Client: My target is an HTH arsR-type domain-containing protein from Bacteroidota: MKPTIQNSIVLFKALSEITRLKIIWLLINIDSKICVSEIIEVLNQPQYNVSKHLRILRKAGLLEESKEGKWVYYYIKETDSEFILHLKKAISIISEKRHGC

The starting design is an 80-residue minibinder: NKVLKAILVILVYALAGDDDNAEEEILKAIKSMGLSPKEEKAAIDFAKYVLEVRKEMKKNGIKFSKEDVKKGLKNLKEAQ

In silico complex, binder last:
């Protein structure tokens, strides 16, 4: 139980910010990797702010970074976290309004 | 986005709340946000899970620092 609770503390802190919640929402709904420039465009926020939030989310174990050529991509880290499963369930209500491009 | 704001409220109130008053505040806030019935149900289900986690944290003597609470409340205020 203690490791699960400790992971929840980290997730509470990382997700208690609206921009970081939007990033997680975006990555869950795309269900693939996305580059930094696309995240910046969707969020319409300064690059430095988006980069800061991505670092926080990655340090919390929520995101993975992948370099492919000159591009840096982010995607949701695969996890069995019950917290993340509950978050995805709540967020899926939003994604029902969005459909493929 | 109302559901993301509801999730933020749930997390911040759980992070900042003392004892059992957090549940009342969270449910009251969710019901005041103008969510659709489907959205409200999803928010309430998430809140129930988060409150279970908070109970386990309290049972194990784990609390968020005052700095974490202050930051969460600031983030919530800025999102409104």
């Amino acid at each position: 139980m203690k490791p699960t609770i400790q992971n929840s503390i980290v997730l509470f802190k990382a997700l208690s910010e609206i921009t970081r919640l939007k990033i997680i929402w975006l990555l869950i709904n795309i269900d693939s990797k996305i580059c930094v420039s696309e995240i910046i465009e969707v969020l319409n926020q300064p690059q430095y702010n988006v980069s800061k939030h991505l670092r926080i989310l990655r340090k919390a174990g929520l995101l993975e970074e992948s370099k492919e050529g000159k591009w840096v991509y982010y995607y949701i880290k695969e996890t069995d976290s019950e917290f993340i499963l509950h978050l995805k369930k709540a967020i899926s209500i939003i994604s029902e309004k969005r459909h493929g491009c | 986005n109302k559901v993301l704001k509801a999730i933020l409220v749930i997390l911040v109130y759980a992070l900042a709340g003392d004892d059992d008053n957090a549940e009342e505040e969270i449910l009251k806030a969710i019901k005041s946000m103008g969510l659709s019935p489907k959205e409200e149900k999803a928010a309430i289900d998430f809140a129930k899970y988060v409150l279970e986690v908070r109970k386990e944290m309290k049972k194990n003597g784990i609390k968020f620092s005052k700095e974490d609470v202050k930051k969460g409340l600031k983030n919530l205020k800025e999102a409104q």

How does it sit?

Consultant: Binder helix 1 lies against the target's Phe12 to Trp25 stretch. Helix 3 meets target Ile9, Phe12 and the helix around Phe83, while helix 4 reaches target Lys13 and Ser16. All structures and binding effects here are computed, not measured. Mutated residues are always the binder's, and whatever they touch is the target's.

Client: Lys5 grazes Ile18, and Leu11 touches Phe12, Leu15 and Phe83. What do Lys5 to Trp and Leu11 to Tyr do to the complex's strength?

Consultant: They weaken it, the prediction says. Trp5 finds no steady partner. Tyr11 adds Ser16, but its ring may be too bulky here.

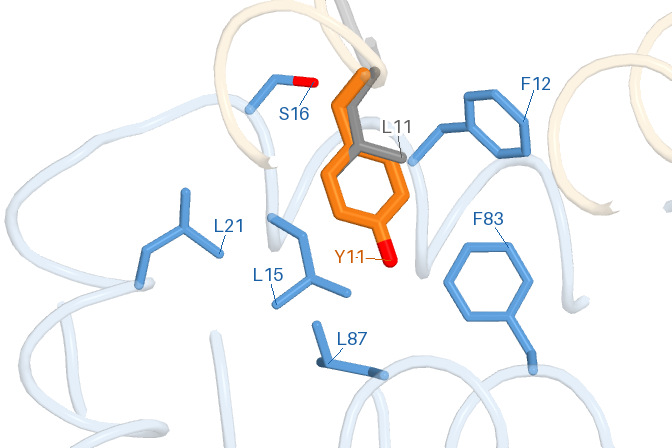
Leu11 to Tyr, old side chain gray and new orange, with target residues including Phe12, Leu15 and Phe83 in blue. In every panel, a dashed line is a polar contact in that particular model; a bond that most other predictions lack is treated as absent in the text.

Client: Leu8 rests on Ser16, Glu17, Ile18 and Leu21, and Met57 on Ile9. With Leu8 to Asn and Met57 to Tyr, do we lose affinity?

Consultant: Yes, predicted affinity falls. Tyr57 adds Ile5, Phe12 and a hydrogen bond to Ile9's backbone, but Asn8 keeps only Ile18 and Leu21. Losing leucine's nonpolar bulk may outweigh those gains.

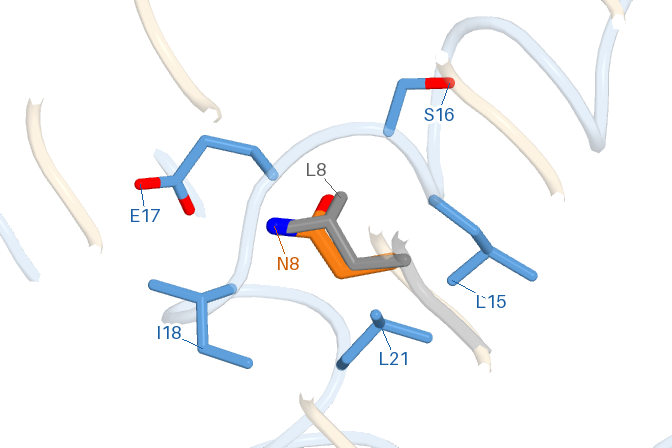
Leu8 to Asn beside target Ser16, Ile18 and Leu21.

Client: Leu4 touches Lys22, Trp25 and Ile94; Glu56 touches Ile5. Good or bad for binding: Leu4 to Met with Glu56 to Ile?

Consultant: Bad, as modelled. Both keep their partners and Met4 adds Leu21, so the contacts don't explain it.

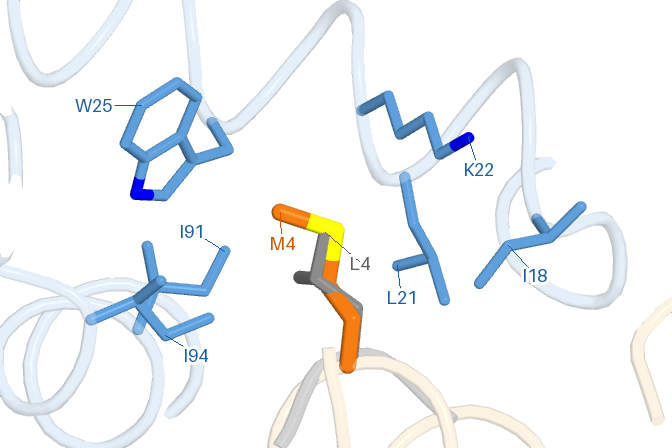
Leu4 to Met beside target Leu21, Lys22 and Trp25.

Client: Leu11 sits against Phe12, Leu15 and Phe83; Lys38 forms a salt bridge with Glu96. How would you classify binding after Leu11 to Ile and Lys38 to Arg?

Consultant: Increased, by prediction, so this mutant becomes the template. Ile11 trades Phe83 for Ser16, and Arg38 keeps the bridge while adding Ile93. Binder Val12, Leu15 and Phe46 gain target Ser16, Phe12 and Phe83 respectively, suggesting a snugger fit from either mutation or both.

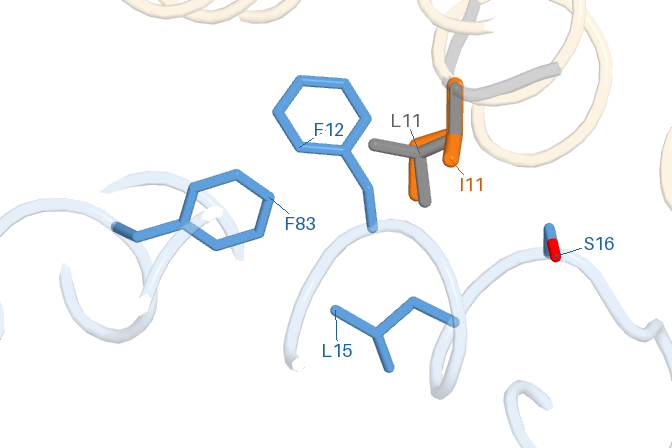
Leu11 to Ile beside target Phe12, Ser16 and Phe83.

Client: Ile7 touches Leu21, Leu87 and Ile91; Ile11 touches Phe12, Leu15 and Ser16. Loop residue Ile62 meets Ile5 and Ile9, and Asp68 pairs with Lys13. Any benefit from Ile7 to Tyr, Ile11 to Met, Ile62 to Met and Asp68 to His?

Consultant: None; they are a large predicted liability. Tyr7 shifts toward Ala90 and Ile94, Met11 adds Phe83, and Met62 swaps Ile9 for Gln6. His68 replaces the salt bridge with a hydrogen bond. Displaced packing and lost charge pairing may both contribute.

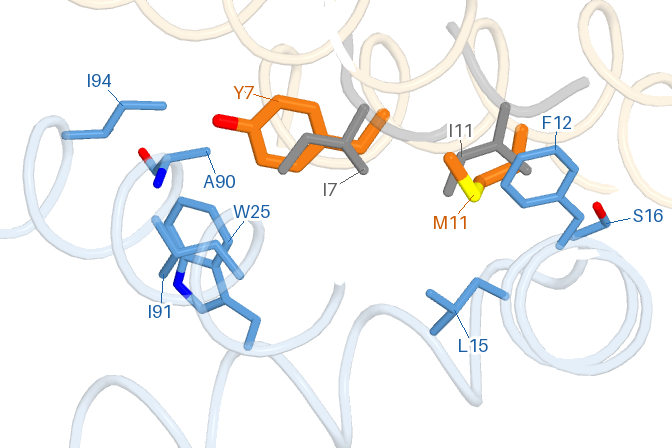
Ile7 to Tyr and Ile11 to Met beside target Phe12, Ala90 and Ile91.

Client: Arg38 meets Ile93 and Glu96, and Glu39 brushes Ile93. Tyr49 lies on Glu82, Phe83 and His86, and Phe64 on Ile9, Phe12 and Lys13. Which binds tighter, the template or a mutant with Arg38 to His, Glu39 to Gln, Tyr49 to Ser and Phe64 to Leu?

Consultant: The template, by a wide computed margin. His38 and Gln39 have no lasting contacts, Ser49 keeps only His86, and Leu64 loses Phe12. Giving up aromatic packing and a salt bridge is the likely cost.

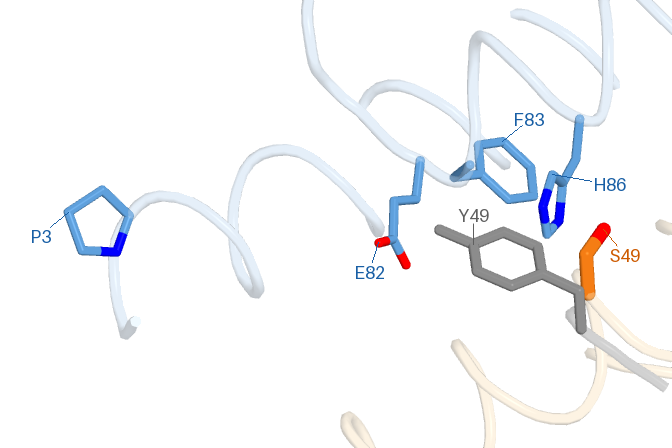
Tyr49 to Ser beside target Glu82, Phe83 and His86.

Client: Leu4 touches Lys22, Trp25, Ile91 and Ile94; Asp68 pairs with Lys13. What do Leu4 to Lys and Asp68 to Leu do to the complex?

Consultant: They are predicted to weaken it greatly, leaving no reliable binding arrangement. Plausibly, a charge suits Leu4's largely nonpolar site poorly, while Leu68 cannot form the bridge.

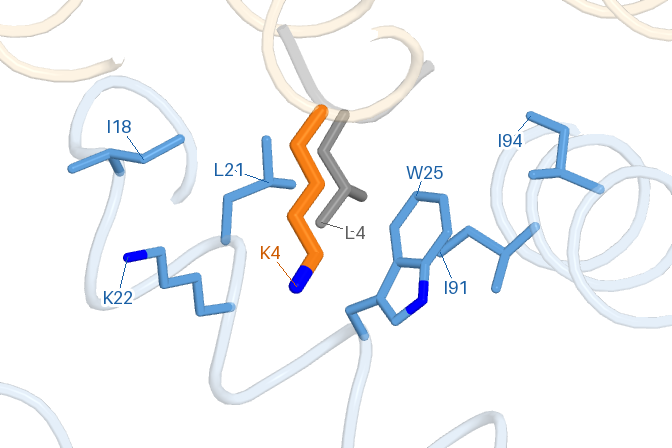
Leu4 to Lys with target Lys22, Trp25 and Ile91.

Client: Leu8 covers the Ile18 patch, Ile11 and Ala14 touch Phe12, and Ala42 touches Ile93. Do we lose affinity with Leu8 to His, Ile11 to His, Ala14 to Tyr and Ala42 to Leu?

Consultant: Yes, expected affinity falls steeply, and the binder cannot be placed with confidence. Polar rings and extra bulk probably disrupt its nonpolar face.

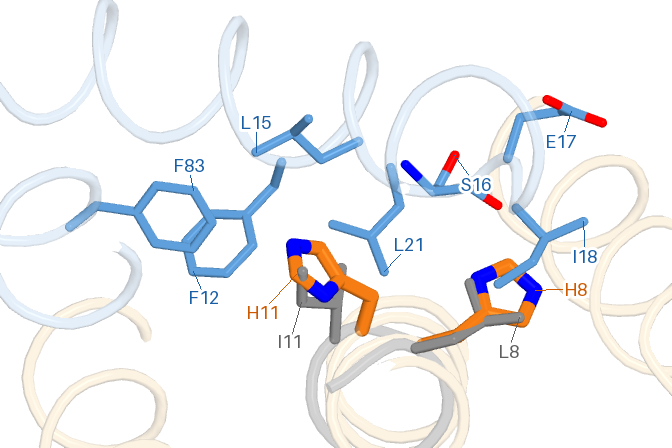
Leu8 to His and Ile11 to His with target Phe12, Leu15 and Ile18.

Client: Leu4 leans on Trp25 and its neighbours; Leu8 on Ser16, Glu17, Ile18 and Leu21. Good or bad: Leu4 to Phe with Leu8 to Lys?

Consultant: Very bad for predicted binding. Phe4 trades Ile91 for Leu21, Lys8 keeps only Ile18, and binder Asn75 loses target Ser16 and Glu17. A charge at position 8 may unsettle that whole patch.

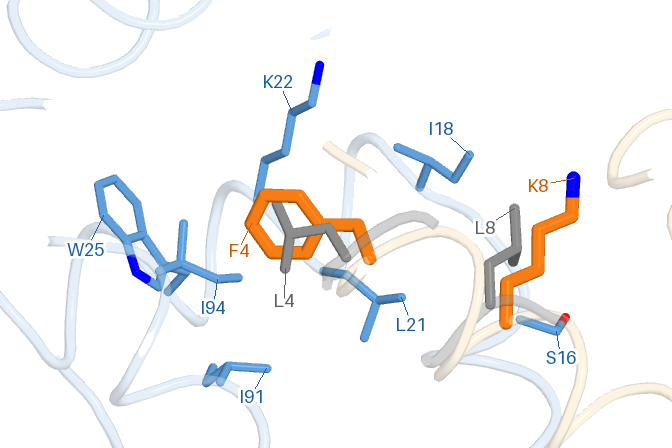
Leu4 to Phe and Leu8 to Lys beside target Ile18, Leu21 and Trp25.

Client: Asn75 hydrogen-bonds to Ser16's backbone and touches Glu17, both also partners of Leu8. How would you classify binding after Leu8 to Glu and Asn75 to Glu?

Consultant: Sharply decreased, as computed. Glu8 retains just Ile18 and Leu21, and Glu75 disengages. Target Glu17 may repel the new acids.

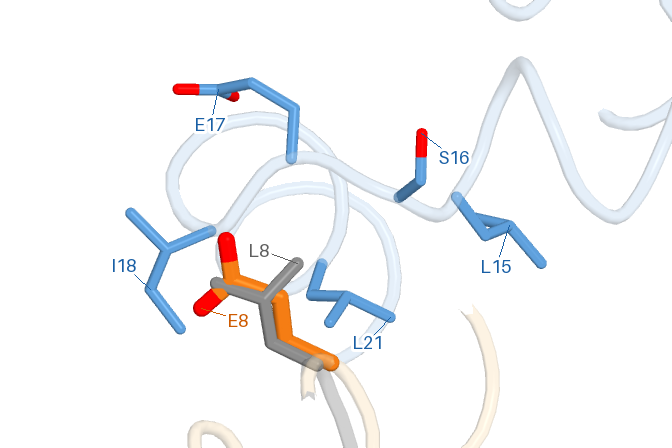
Leu8 to Glu beside target Glu17, Ile18 and Leu21.

Client: With Leu4 against the Trp25 patch and Asn75 against Ser16 and Glu17, is there any benefit from Leu4 to Met and Asn75 to Lys?

Consultant: None; modelled binding is much weaker. Met4 exchanges Ile91 for Leu21. Lys75 still touches Glu17 but loses the backbone hydrogen bond and approaches target Arg20, which probably repels it.

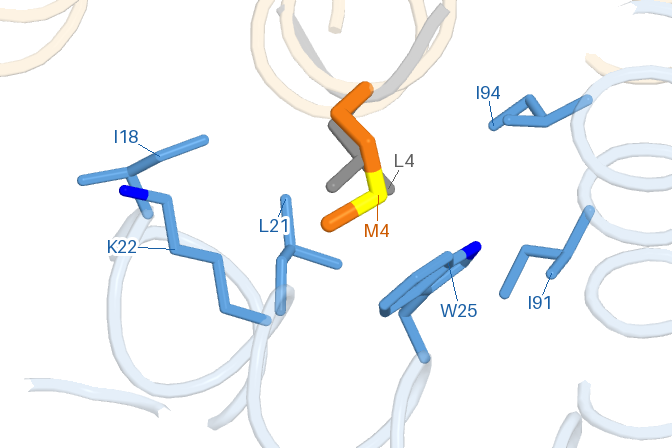
Leu4 to Met beside target Leu21, Trp25 and Ile91.

Client: Ile7 touches Leu21, Leu87 and Ile91, and Tyr49 hydrogen-bonds to Phe83's backbone. Val53 meets Phe12; Ile62 meets Ile5 and Ile9. Which binds tighter, the template or Ile7 to Val, Tyr49 to Phe, Val53 to Ser and Ile62 to Lys together?

Consultant: The template, by far, in the prediction. Val7 keeps only Leu21, Phe49 packs without the hydrogen bond, Ser53 leaves Phe12, and Lys62 loses Ile5. Several of these losses may add up.

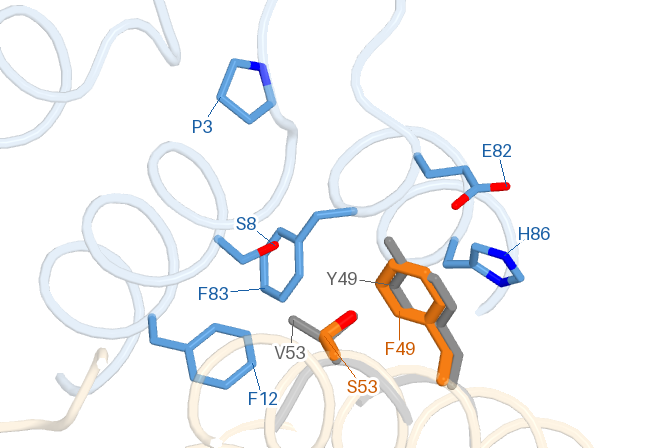
Tyr49 to Phe and Val53 to Ser beside target Phe12, Phe83 and His86.

Client: Lys5 skims Ile18; Phe64 rests on Ile9, Phe12 and Lys13. What do Lys5 to Val and Phe64 to Gln do to the complex?

Consultant: They are expected to weaken it. Val5 stays peripheral, while Gln64 merely brushes Ile9, making the missing ring the likelier cause.

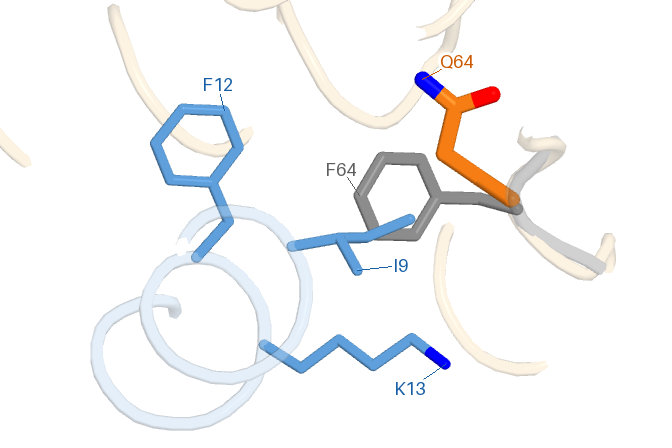
Phe64 to Gln beside target Ile9, Phe12 and Lys13.

Client: Again Lys5 skims Ile18, and Ile7 touches Leu21, Leu87 and Ile91. Do we lose affinity with Lys5 to Tyr and Ile7 to Val?

Consultant: No, we gain predicted affinity, and this becomes the template. Tyr5 hardly reaches Ile18 and Val7 keeps only Leu21, so the contacts leave the gain unexplained.

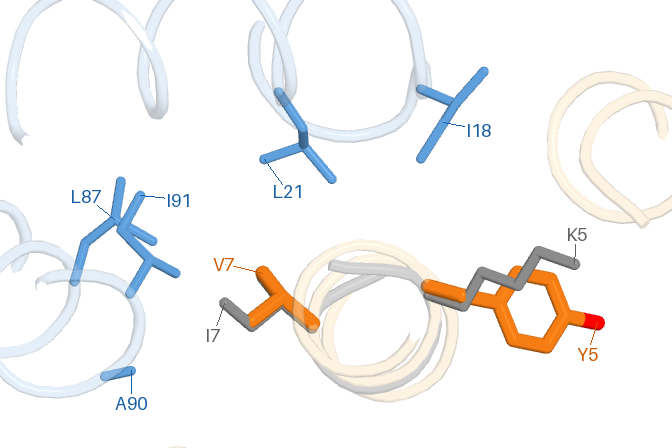
Ile7 to Val and Lys5 to Tyr with target Ile18, Leu21 and Leu87.

Client: Tyr5 grazes Ile18, binder Leu15 touches Phe12, loop residue Gly17 has no steady partner, and Asn60 brushes Ile5. Good or bad: Tyr5 to Glu, Leu15 to Met, Gly17 to Ala and Asn60 to Gln?

Consultant: Good for computed binding, so all four join the template. Glu5 and Ala17 remain peripheral, Met15 keeps Phe12, and Gln60 settles against Ile5. Glutamine's longer reach may help, though its contribution isn't isolated.

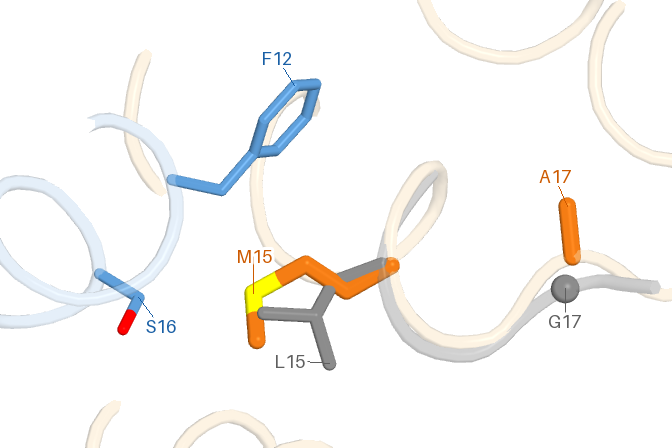
Leu15 to Met and Gly17 to Ala with target Phe12 and Ser16.

Client: Leu4 touches Lys22, Trp25 and Ile91; Tyr49 touches Glu82, Phe83 and His86. How would you classify binding after Leu4 to Glu and Tyr49 to Trp?

Consultant: Greatly decreased, by prediction. Glu4 forms a salt bridge with Lys22 but loses Ile91. Trp49 hydrogen-bonds to His86 instead of Phe83's backbone, and binder Phe46 loses Phe83. The new polar contacts apparently cannot replace what is lost.

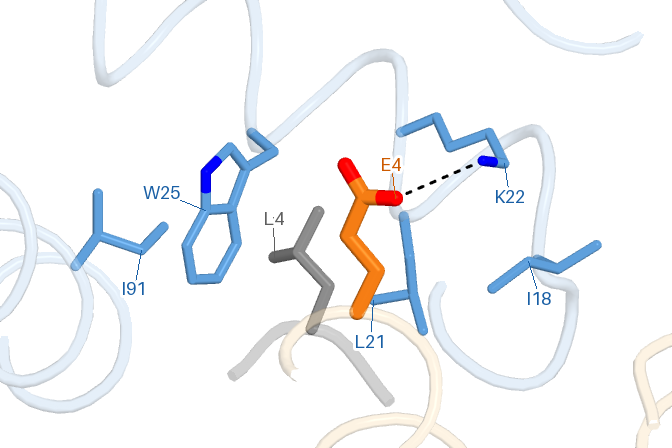
Leu4 to Glu beside target Lys22, Trp25 and Ile91.

Client: Leu8 covers the Ile18 patch; Ile11 meets Phe12, Leu15 and Ser16. Any benefit from Leu8 to Ser and Ile11 to Lys?

Consultant: None; they are a severe predicted liability, and no dependable complex emerges. Serine probably leaves a gap, while lysine would bury a charge.

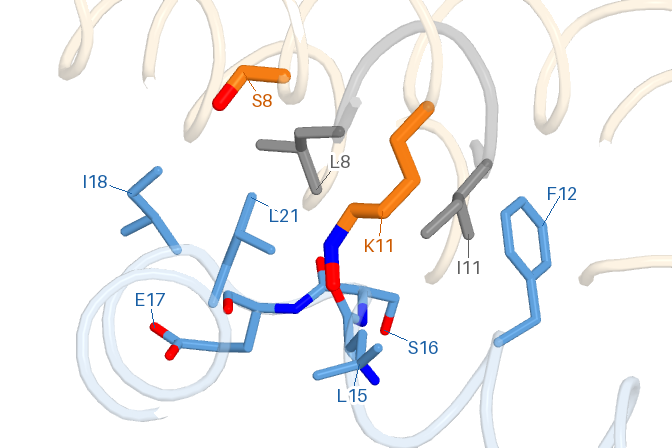
Ile11 to Lys and Leu8 to Ser with target Phe12, Leu15 and Ile18.

Client: Which design comes out best?

Consultant: The current template: NKVLEAVLVIIVYAMAADDDNAEEEILKAIKSMGLSPREEKAAIDFAKYVLEVRKEMKKQGIKFSKEDVKKGLKNLKEAQ

It carries Lys5 to Glu, Ile7 to Val, Leu11 to Ile, Leu15 to Met, Gly17 to Ala, Lys38 to Arg and Asn60 to Gln. Its predicted binding is far better than the starting design's, with a confidently modelled interface.

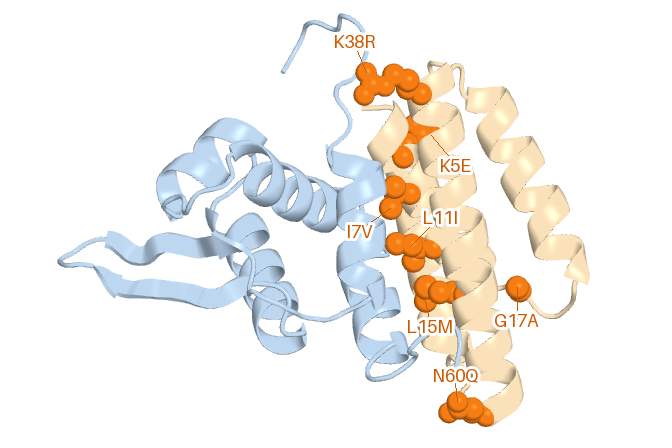
The final complex, target pale blue and binder pale orange, with side chains that differ from the start as orange spheres.

Client: What does this target want from a binder?

Consultant: The predictions favor an aliphatic face on helix 1: Leu4 against target Trp25, Val7 against Leu21, Leu8 across Ser16 to Leu21, and Ile11 against Phe12 and Leu15. They also favor surrounding target Phe12 with nonpolar side chains, here binder Met15, Val50, Val53, Met57 and Phe64, and laying aromatic Phe46 and Tyr49 on the target's Phe83 helix.

The favored polar links run from binder Tyr49 and Asn75 to the target's backbone, and from Asp68 to target Lys13. Binder position 5 accepts varied chemistry. Because mutations come in groups, individual roles are inferences, but the predictions argue against charged or polar residues at binder positions 4, 8 and 11, a charge at 75, or removing the rings at 49 and 64.